Side-chain replacements in a nanobody designed against a PqqD family protein

The starting design is a nanobody modelled against a strand and a helix of a PqqD family protein from unclassified Theionarchaea. Its CDR2 and the adjoining framework run along the strand, while CDR1, CDR2 and CDR3 all reach the helix.

Target, possibly one domain of the protein: MRLFVVKTGGRTLRVRKEDFGCAILDRDLYVEGNETVYKVLELFSQGKTLEEAIHILAERENASPEEVRKDVLSLIKMFNDFGWFCEFTETEGE

Starting nanobody: QVQLVESGGGLVQAGGSLRLSCAASGYTLSNYRIGWYRQAPGKERELVAGIFSDGIIKYYADSVKGRFTISRDNAKNTVYLQMNSLKPEDTAVYYCAAGKGLRSPFHYWGQGTQVTVSS

Computed backbone of the complex, before any changes:
Amino acid sequence: MRLFVVKTGGRTLRVRKEDFGCAILDRDLYVEGNETVYKVLELFSQGKTLEEAIHILAERENASPEEVRKDVLSLIKMFNDFGWFCEFTETEGE
Amino acid sequence: QVQLVESGGGLVQAGGSLRLSCAASGYTLSNYRIGWYRQAPGKERELVAGIFSDGIIKYYADSVKGRFTISRDNAKNTVYLQMNSLKPEDTAVYYCAAGKGLRSPFHYWGQGTQVTVSS
Repeated sequence: MRLFVVKTGGRTLRVRKEDFGCAILDRDLYVEGNETVYKVLELFSQGKTLEEAIHILAERENASPEEVRKDVLSLIKMFNDFGWFCEFTETEGE
Repeated sequence: QVQLVESGGGLVQAGGSLRLSCAASGYTLSNYRIGWYRQAPGKERELVAGIFSDGIIKYYADSVKGRFTISRDNAKNTVYLQMNSLKPEDTAVYYCAAGKGLRSPFHYWGQGTQVTVSS
């Protein structure tokens, strides 16, 4: 079973692979995500940039980069609600 | 006005289960992030669980993880909170809340449903 750590915004997220996708622990908050959430967080744990993660996922899934970008950006916005990965959306407009 | 209605509360013995429902009238919940909160007498309202509009991400307070499960059925315009292994400290009024957008505060709150867990 894979367990890894992702750091963002001074926080340390502990991520564990689960049958439904993943479990993420951020202090006293327990978050469940699907397989796509797991894959995105794994790539970030490896130091990939947002653009690199999108490209890698598109290749792995045999999917269009445009569709993958849309999905990943939607996940980032959800993560921002927890204070995660806000550095990807700090700049208005880009 | 938009109204959220909780149901499914009641009296249950410790170790038992209840399923709470949150339904909306006058609008569709599928575009909303839904959260469950609870408030016991003399305490502040606290987060219990939440689910994002697509159902991909769910989150729980540490005190209920592994015991409570949040889910949504967009076809029925309803969000559920399955509460298992209930403890007396789970006794509270449970509220559902809805917020538009990922970073918006919750704008709509239900009237609450009482859950009482006896030892």

Numbering is sequential along each chain and follows no antibody scheme. All structures and binding outcomes here are computed, not measured.

Binder Lys58, Tyr60 and Asp62 form backbone hydrogen bonds with target Glu32, Tyr30 and Asp28. Binder Phe52, Ile57 and Tyr59 cover a largely hydrophobic surface that includes target Leu29, Val31, Met78, Phe79 and Phe82. Each mutant is built on the running best, initially this design, and compared with it.

The first mutant is p.Tyr59Val + p.Leu102Arg. Tyr59, in CDR2, rests on target Leu29, Val31 and Phe82, and Leu102, in CDR3, on target Lys77. The pair makes predicted binding weaker. No reliable pose emerges, but valine may be too short for its patch, and arginine may repel Lys77.

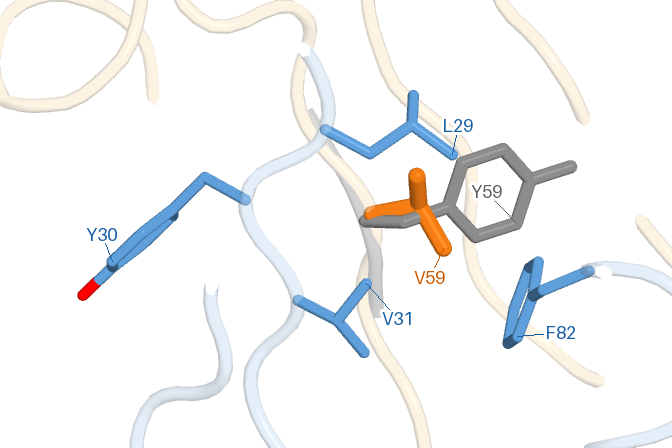
The p.Tyr59Val replacement near target Leu29, Val31 and Phe82, with the old side chain gray, the new one orange and target residues blue. These views use one predicted model apiece and draw its polar contacts as dashes; some don't hold up in repeat predictions, and the text doesn't count them.

In p.Arg33Leu + p.Arg103Thr, CDR1's Arg33 starts with a salt bridge to target Asp81, while CDR3's Arg103 only grazes target Asn80, Asp81 and Cys86. The predicted outcome against the running best is a loss. Leu33 finds no stable partner, Thr103 just brushes Asp81, and binder Phe52 loses target Phe82 as binder Leu102 shifts onto it. Removing the salt bridge is a plausible cause.

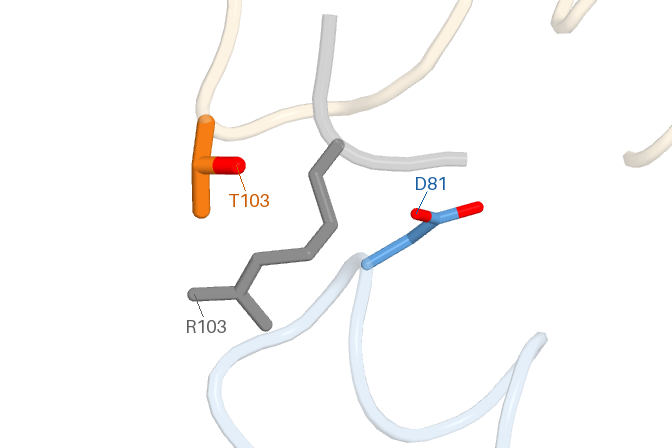
The p.Arg103Thr replacement near target Asp81, with the old binder overlaid on the new pose.

The mutant p.Arg33Tyr + p.Tyr59Trp puts aromatic rings at the Asp81 salt bridge and on the target's Leu29, Val31 and Phe82 patch. Predicted affinity is compromised. The placement is uncertain, though lost charge pairing or tryptophan's bulk could be responsible.

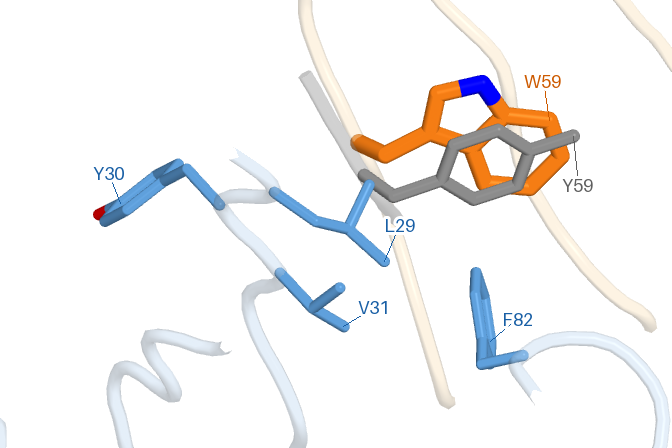
The p.Tyr59Trp replacement near target Leu29, Val31 and Phe82.

Next, p.Phe52Leu + p.Ile56Phe alters CDR2, where Phe52 lies against target Met78, Asp81 and Phe82, and Ile56 against target Asn34. This makes modelled binding weaker, with no dependable pose. Leucine may cover the helix less well than a flat ring, or phenylalanine may crowd position 56.

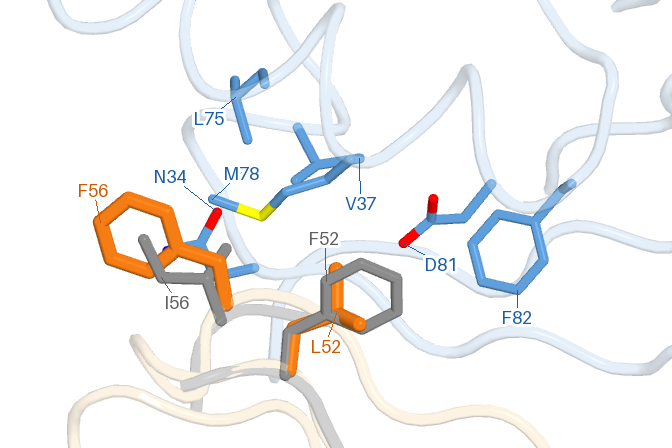
The p.Phe52Leu and p.Ile56Phe replacements near target Asn34, Met78, Asp81 and Phe82.

In p.Asp54Gly + p.Leu102Pro, CDR2's Asp54 starts against target Met78, and Leu102 against target Lys77. The computed outcome is a gain, and both replacements are carried forward. Gly54 has no lasting contact, while Pro102 touches both Lys77 and Met78. Binder Ile56 adds a backbone hydrogen bond to target Asn34, Ile57 reaches target Val37, and Arg103 hydrogen-bonds to target Asn80. Glycine may let CDR2 settle closer and proline may stiffen CDR3, but their contributions cannot be separated.

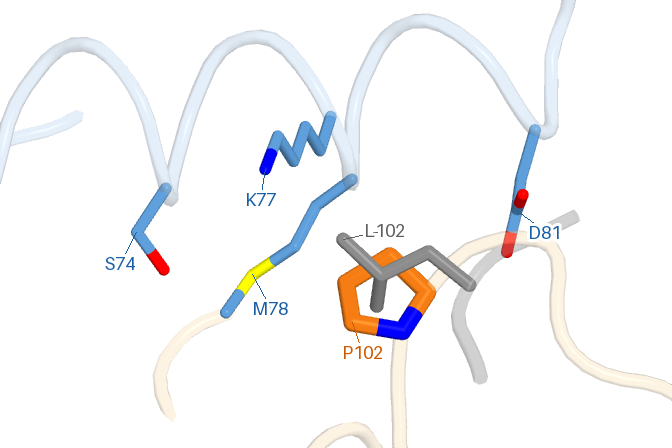
The p.Leu102Pro replacement near target Lys77 and Met78.

The mutant p.Lys58Thr + p.Pro102Ser changes a CDR2 residue whose backbone pairs with target Glu32, along with the proline on target Lys77 and Met78. Expected affinity is compromised. Thr58 keeps the backbone pairing and adds a hydrogen bond to Glu32, and Ser102 bonds to the backbone of Lys77. These new bonds apparently do not repay the loss of proline's packing or lysine's charge.

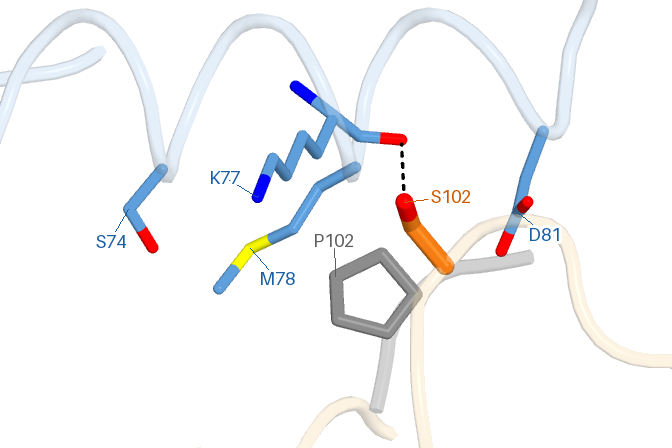
The p.Pro102Ser replacement near target Lys77 and Met78.

With p.Phe52Leu + p.Tyr59Phe, both binder rings that touch target Phe82 change. Predicted binding becomes much weaker, and no trustworthy pose results. Leu52 has now appeared in two losses, suggesting that the ring matters, although the missing hydroxyl at 59 may also count.

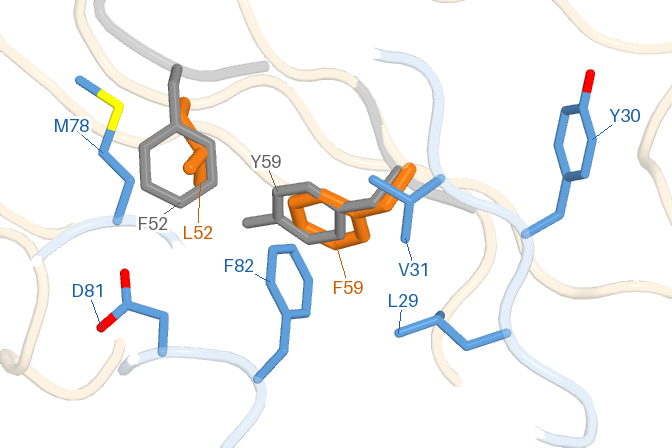
The p.Phe52Leu and p.Tyr59Phe replacements near target Leu29, Val31, Met78 and Phe82.

The mutant p.Arg33Pro + p.Ile56Leu replaces the partner of target Asp81 and the residue that touches and backbone-bonds to target Asn34. The modelled outcome is a large loss. Without a reliable pose, one can only suspect that proline both removes the salt bridge and distorts CDR1.

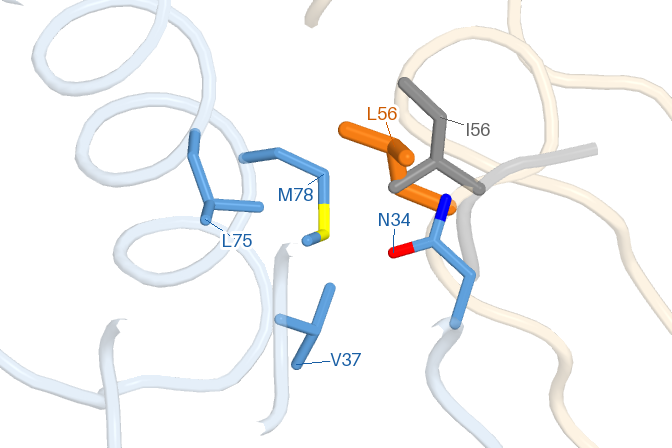
The p.Ile56Leu replacement near target Asn34, Val37 and Met78.

In p.Phe52Ile + p.Pro102Asp, both original residues lie on target Met78, with Phe52 also touching Asp81 and Phe82, and Pro102 touching Lys77. Predicted affinity is severely compromised. The pose is unresolved, but losing a ring and bringing a carboxylate near Met78 and Asp81 could each hurt.

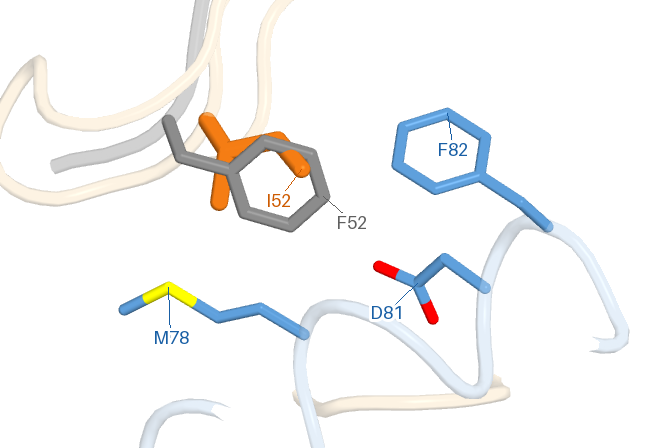
The p.Phe52Ile replacement near target Met78, Asp81 and Phe82.

Next, p.Ile56Ser + p.Tyr59Phe alters the residues on target Asn34 and on the Leu29, Val31 and Phe82 patch. This makes computed binding weaker. Ser56 retains the backbone bond but loses the packing, and Phe59 keeps only Phe82. Thinner coverage of the target probably explains the result.

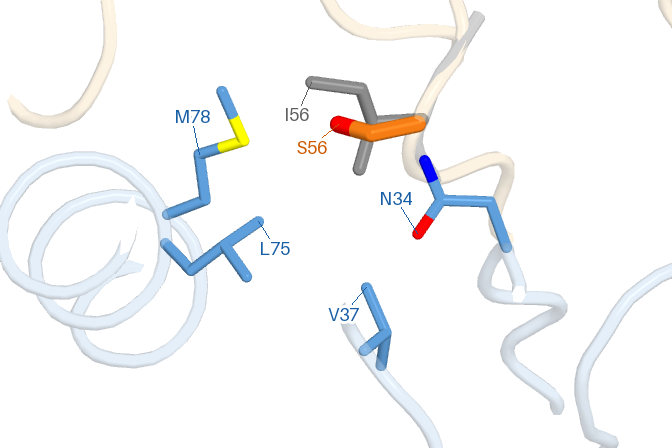
The p.Ile56Ser replacement near target Asn34, Val37 and Met78.

The mutant p.Tyr59Ile + p.Arg103Ser changes the tyrosine on that same patch and an arginine that now hydrogen-bonds with target Asn80 and, through backbone, Asp81. The predicted outcome is a large loss, with no credible pose. Isoleucine is hydrophobic, but may lack the shape to span the patch.

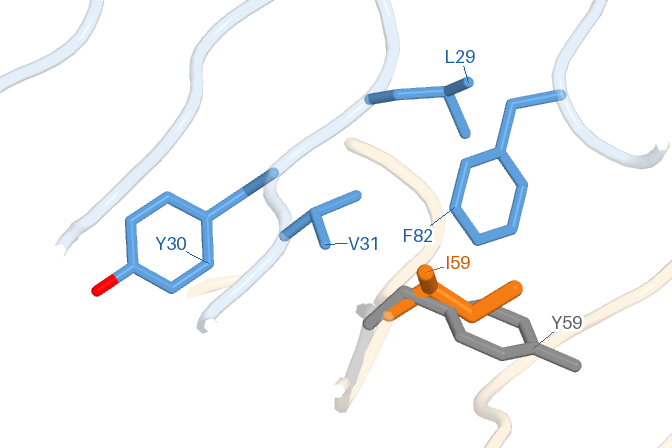
The p.Tyr59Ile replacement near target Leu29, Val31 and Phe82.

In p.Arg33Tyr + p.Arg103Tyr, both arginines that contact target Asp81 become rings. Expected affinity is severely compromised. Tyr33 holds no steady contact, binder Tyr103 and Pro102 move onto target Phe82, and the contacts of Pro102 with target Lys77, Ile57 with Val37 and Phe52 with Asp81 disappear. The binder seems to shift, perhaps for lack of its salt bridge.

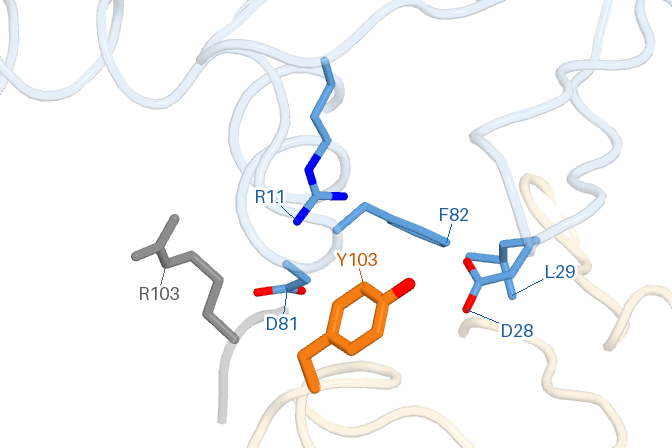
The p.Arg103Tyr replacement near target Asp81 and Phe82, with the old binder overlaid on the new pose.

The mutant p.Ser53Lys + p.Arg103Lys changes a CDR2 serine that grazes target Met78 and the arginine bonded to target Asn80 and Asp81. Predicted binding is essentially no different, and the running best stays. Lys53 has no stable contact and Lys103 only skims Asp81, so the arginine's hydrogen bonds appear dispensable.

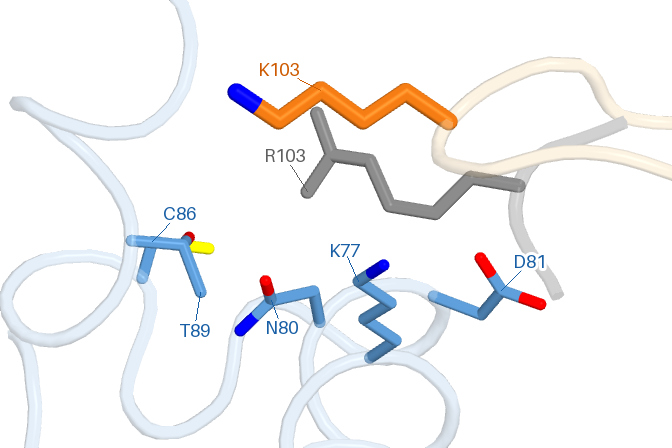
The p.Arg103Lys replacement near target Lys77, Asn80 and Asp81.

With p.Ser53Asp + p.Arg103Glu, the same two positions, beside target Met78 and Asn80, turn acidic. The computed outcome is a wash, and neither replacement is kept. Asp53 grazes Met78, Glu103 grazes target Asp81, and binder Arg33 adds packing against Asp81. Tolerance of either charge suggests that both positions are peripheral.

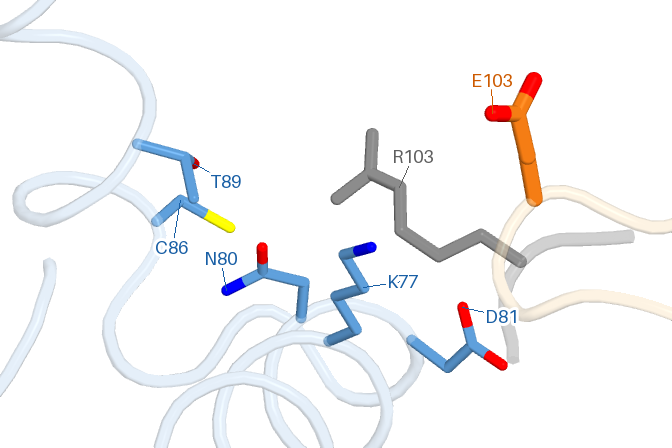
The p.Arg103Glu replacement near target Lys77, Asn80 and Asp81.

The mutant p.Lys100Arg + p.Gly101Tyr changes two CDR3 residues with no persistent target contact. Predicted affinity is improved, and both join the running best. Arg100 still has no steady partner, but Tyr101 lies against target Lys77 and Met78, while binder Arg103 loses its hydrogen bond to target Asn80. The new ring's coverage of the helix is a likely contributor, though it is not tested alone.

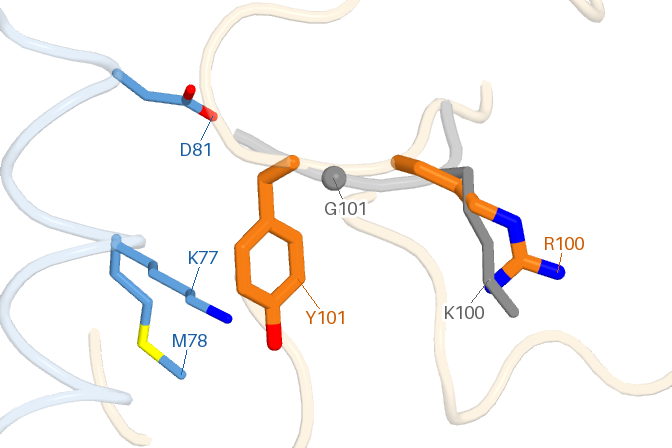
The p.Lys100Arg and p.Gly101Tyr replacements near target Lys77, Met78 and Asp81, with the old binder overlaid on the new pose.

In p.Arg33Ile + p.Phe52Tyr, the original residues provide the salt bridge to target Asp81 and the ring on Met78, Asp81 and Phe82. The pair makes modelled binding much weaker. No reliable pose shows whether the lost arginine or the added hydroxyl is responsible.

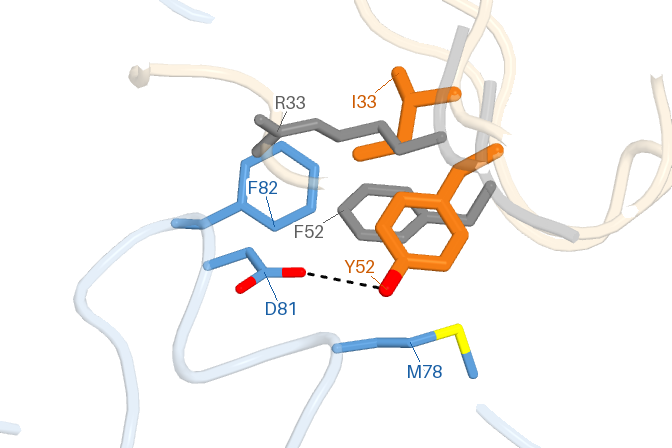
The p.Arg33Ile and p.Phe52Tyr replacements near target Met78, Asp81 and Phe82.

The mutant p.Phe52Tyr + p.His107Glu combines that same ring change with one at a CDR3 histidine that has no regular target contact. The predicted outcome is a gain, and both are kept. Tyr52 stays on target Met78, leaves Phe82 and hydrogen-bonds to Asp81, while Glu107 makes no steady contact. Binder Arg33 loses its salt bridge and Tyr101 leaves Met78, but Pro102 packs there and Arg103 settles against target Lys77 and Asn80. The hydroxyl may take over as Asp81's partner. The preceding loss now points toward Ile33, so position 33 may matter for more than its salt bridge.

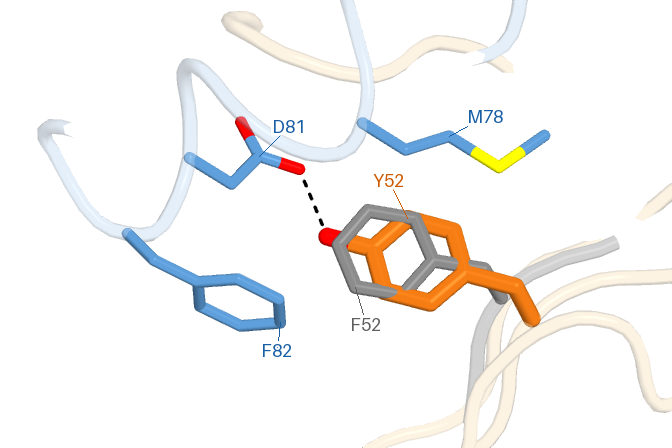
The p.Phe52Tyr replacement near target Met78, Asp81 and Phe82.

The mutant p.Tyr52Arg + p.Tyr59Thr replaces the ring on target Met78 and Asp81 and the ring on target Leu29, Val31 and Phe82. Computed affinity is severely compromised, and the pose is uncertain. Arginine could in principle pair with Asp81, but neither new side chain is likely to reproduce the aromatic packing.

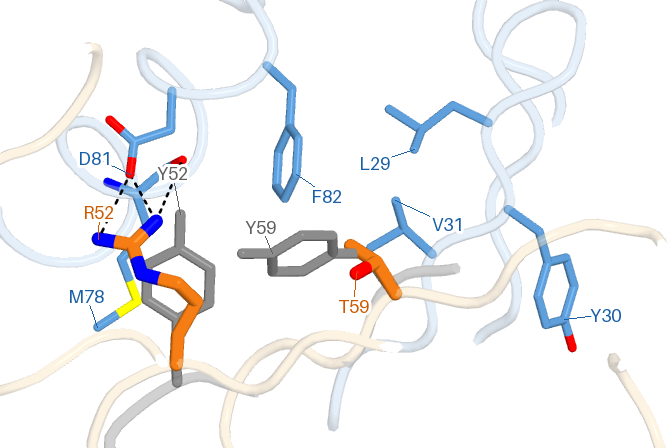
The p.Tyr52Arg and p.Tyr59Thr replacements near target Leu29, Val31, Met78, Asp81 and Phe82.

The best design overall carries p.Phe52Tyr + p.Asp54Gly + p.Lys100Arg + p.Gly101Tyr + p.Leu102Pro + p.His107Glu. It has a confidently modelled interface and is predicted to bind far better than the start.

Final nanobody: QVQLVESGGGLVQAGGSLRLSCAASGYTLSNYRIGWYRQAPGKERELVAGIYSGGIIKYYADSVKGRFTISRDNAKNTVYLQMNSLKPEDTAVYYCAAGRYPRSPFEYWGQGTQVTVSS

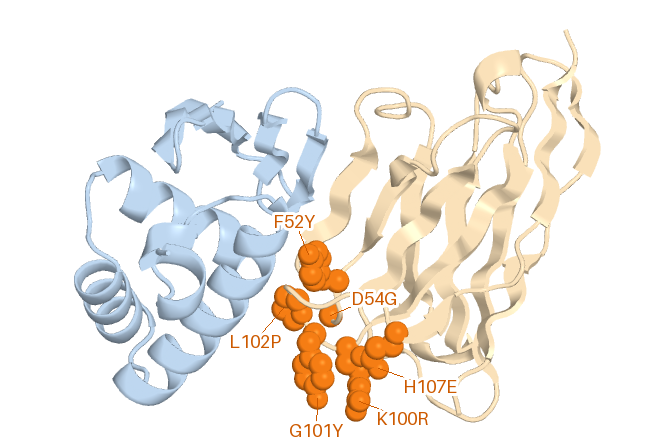
The whole final complex, with the target pale blue, the binder pale orange and side chains that differ from the start as orange spheres.

For this target, the predictions favor backbone pairing from binder positions 56, 58, 60 and 62 to target Asn34, Glu32, Tyr30 and Asp28, together with hydrophobic coverage of the helix. Binder Ile57 spans target Val37, Met78, Phe79 and Phe82, and Tyr59 covers Leu29, Val31 and Phe82. Position 52 appears to need an aromatic ring on target Met78, with tyrosine also offering a hydrogen bond to Asp81. Isoleucine at 56, glycine at 54, tyrosine at 101 and proline at 102 complete the favored combination, while 53 and 103 tolerate either charge.

The predictions argue against replacing binder Arg33 or Tyr59, putting a non-aromatic residue at 52, or making 102 polar or charged. Since every mutant carries two replacements, these preferences remain inferences from pairs.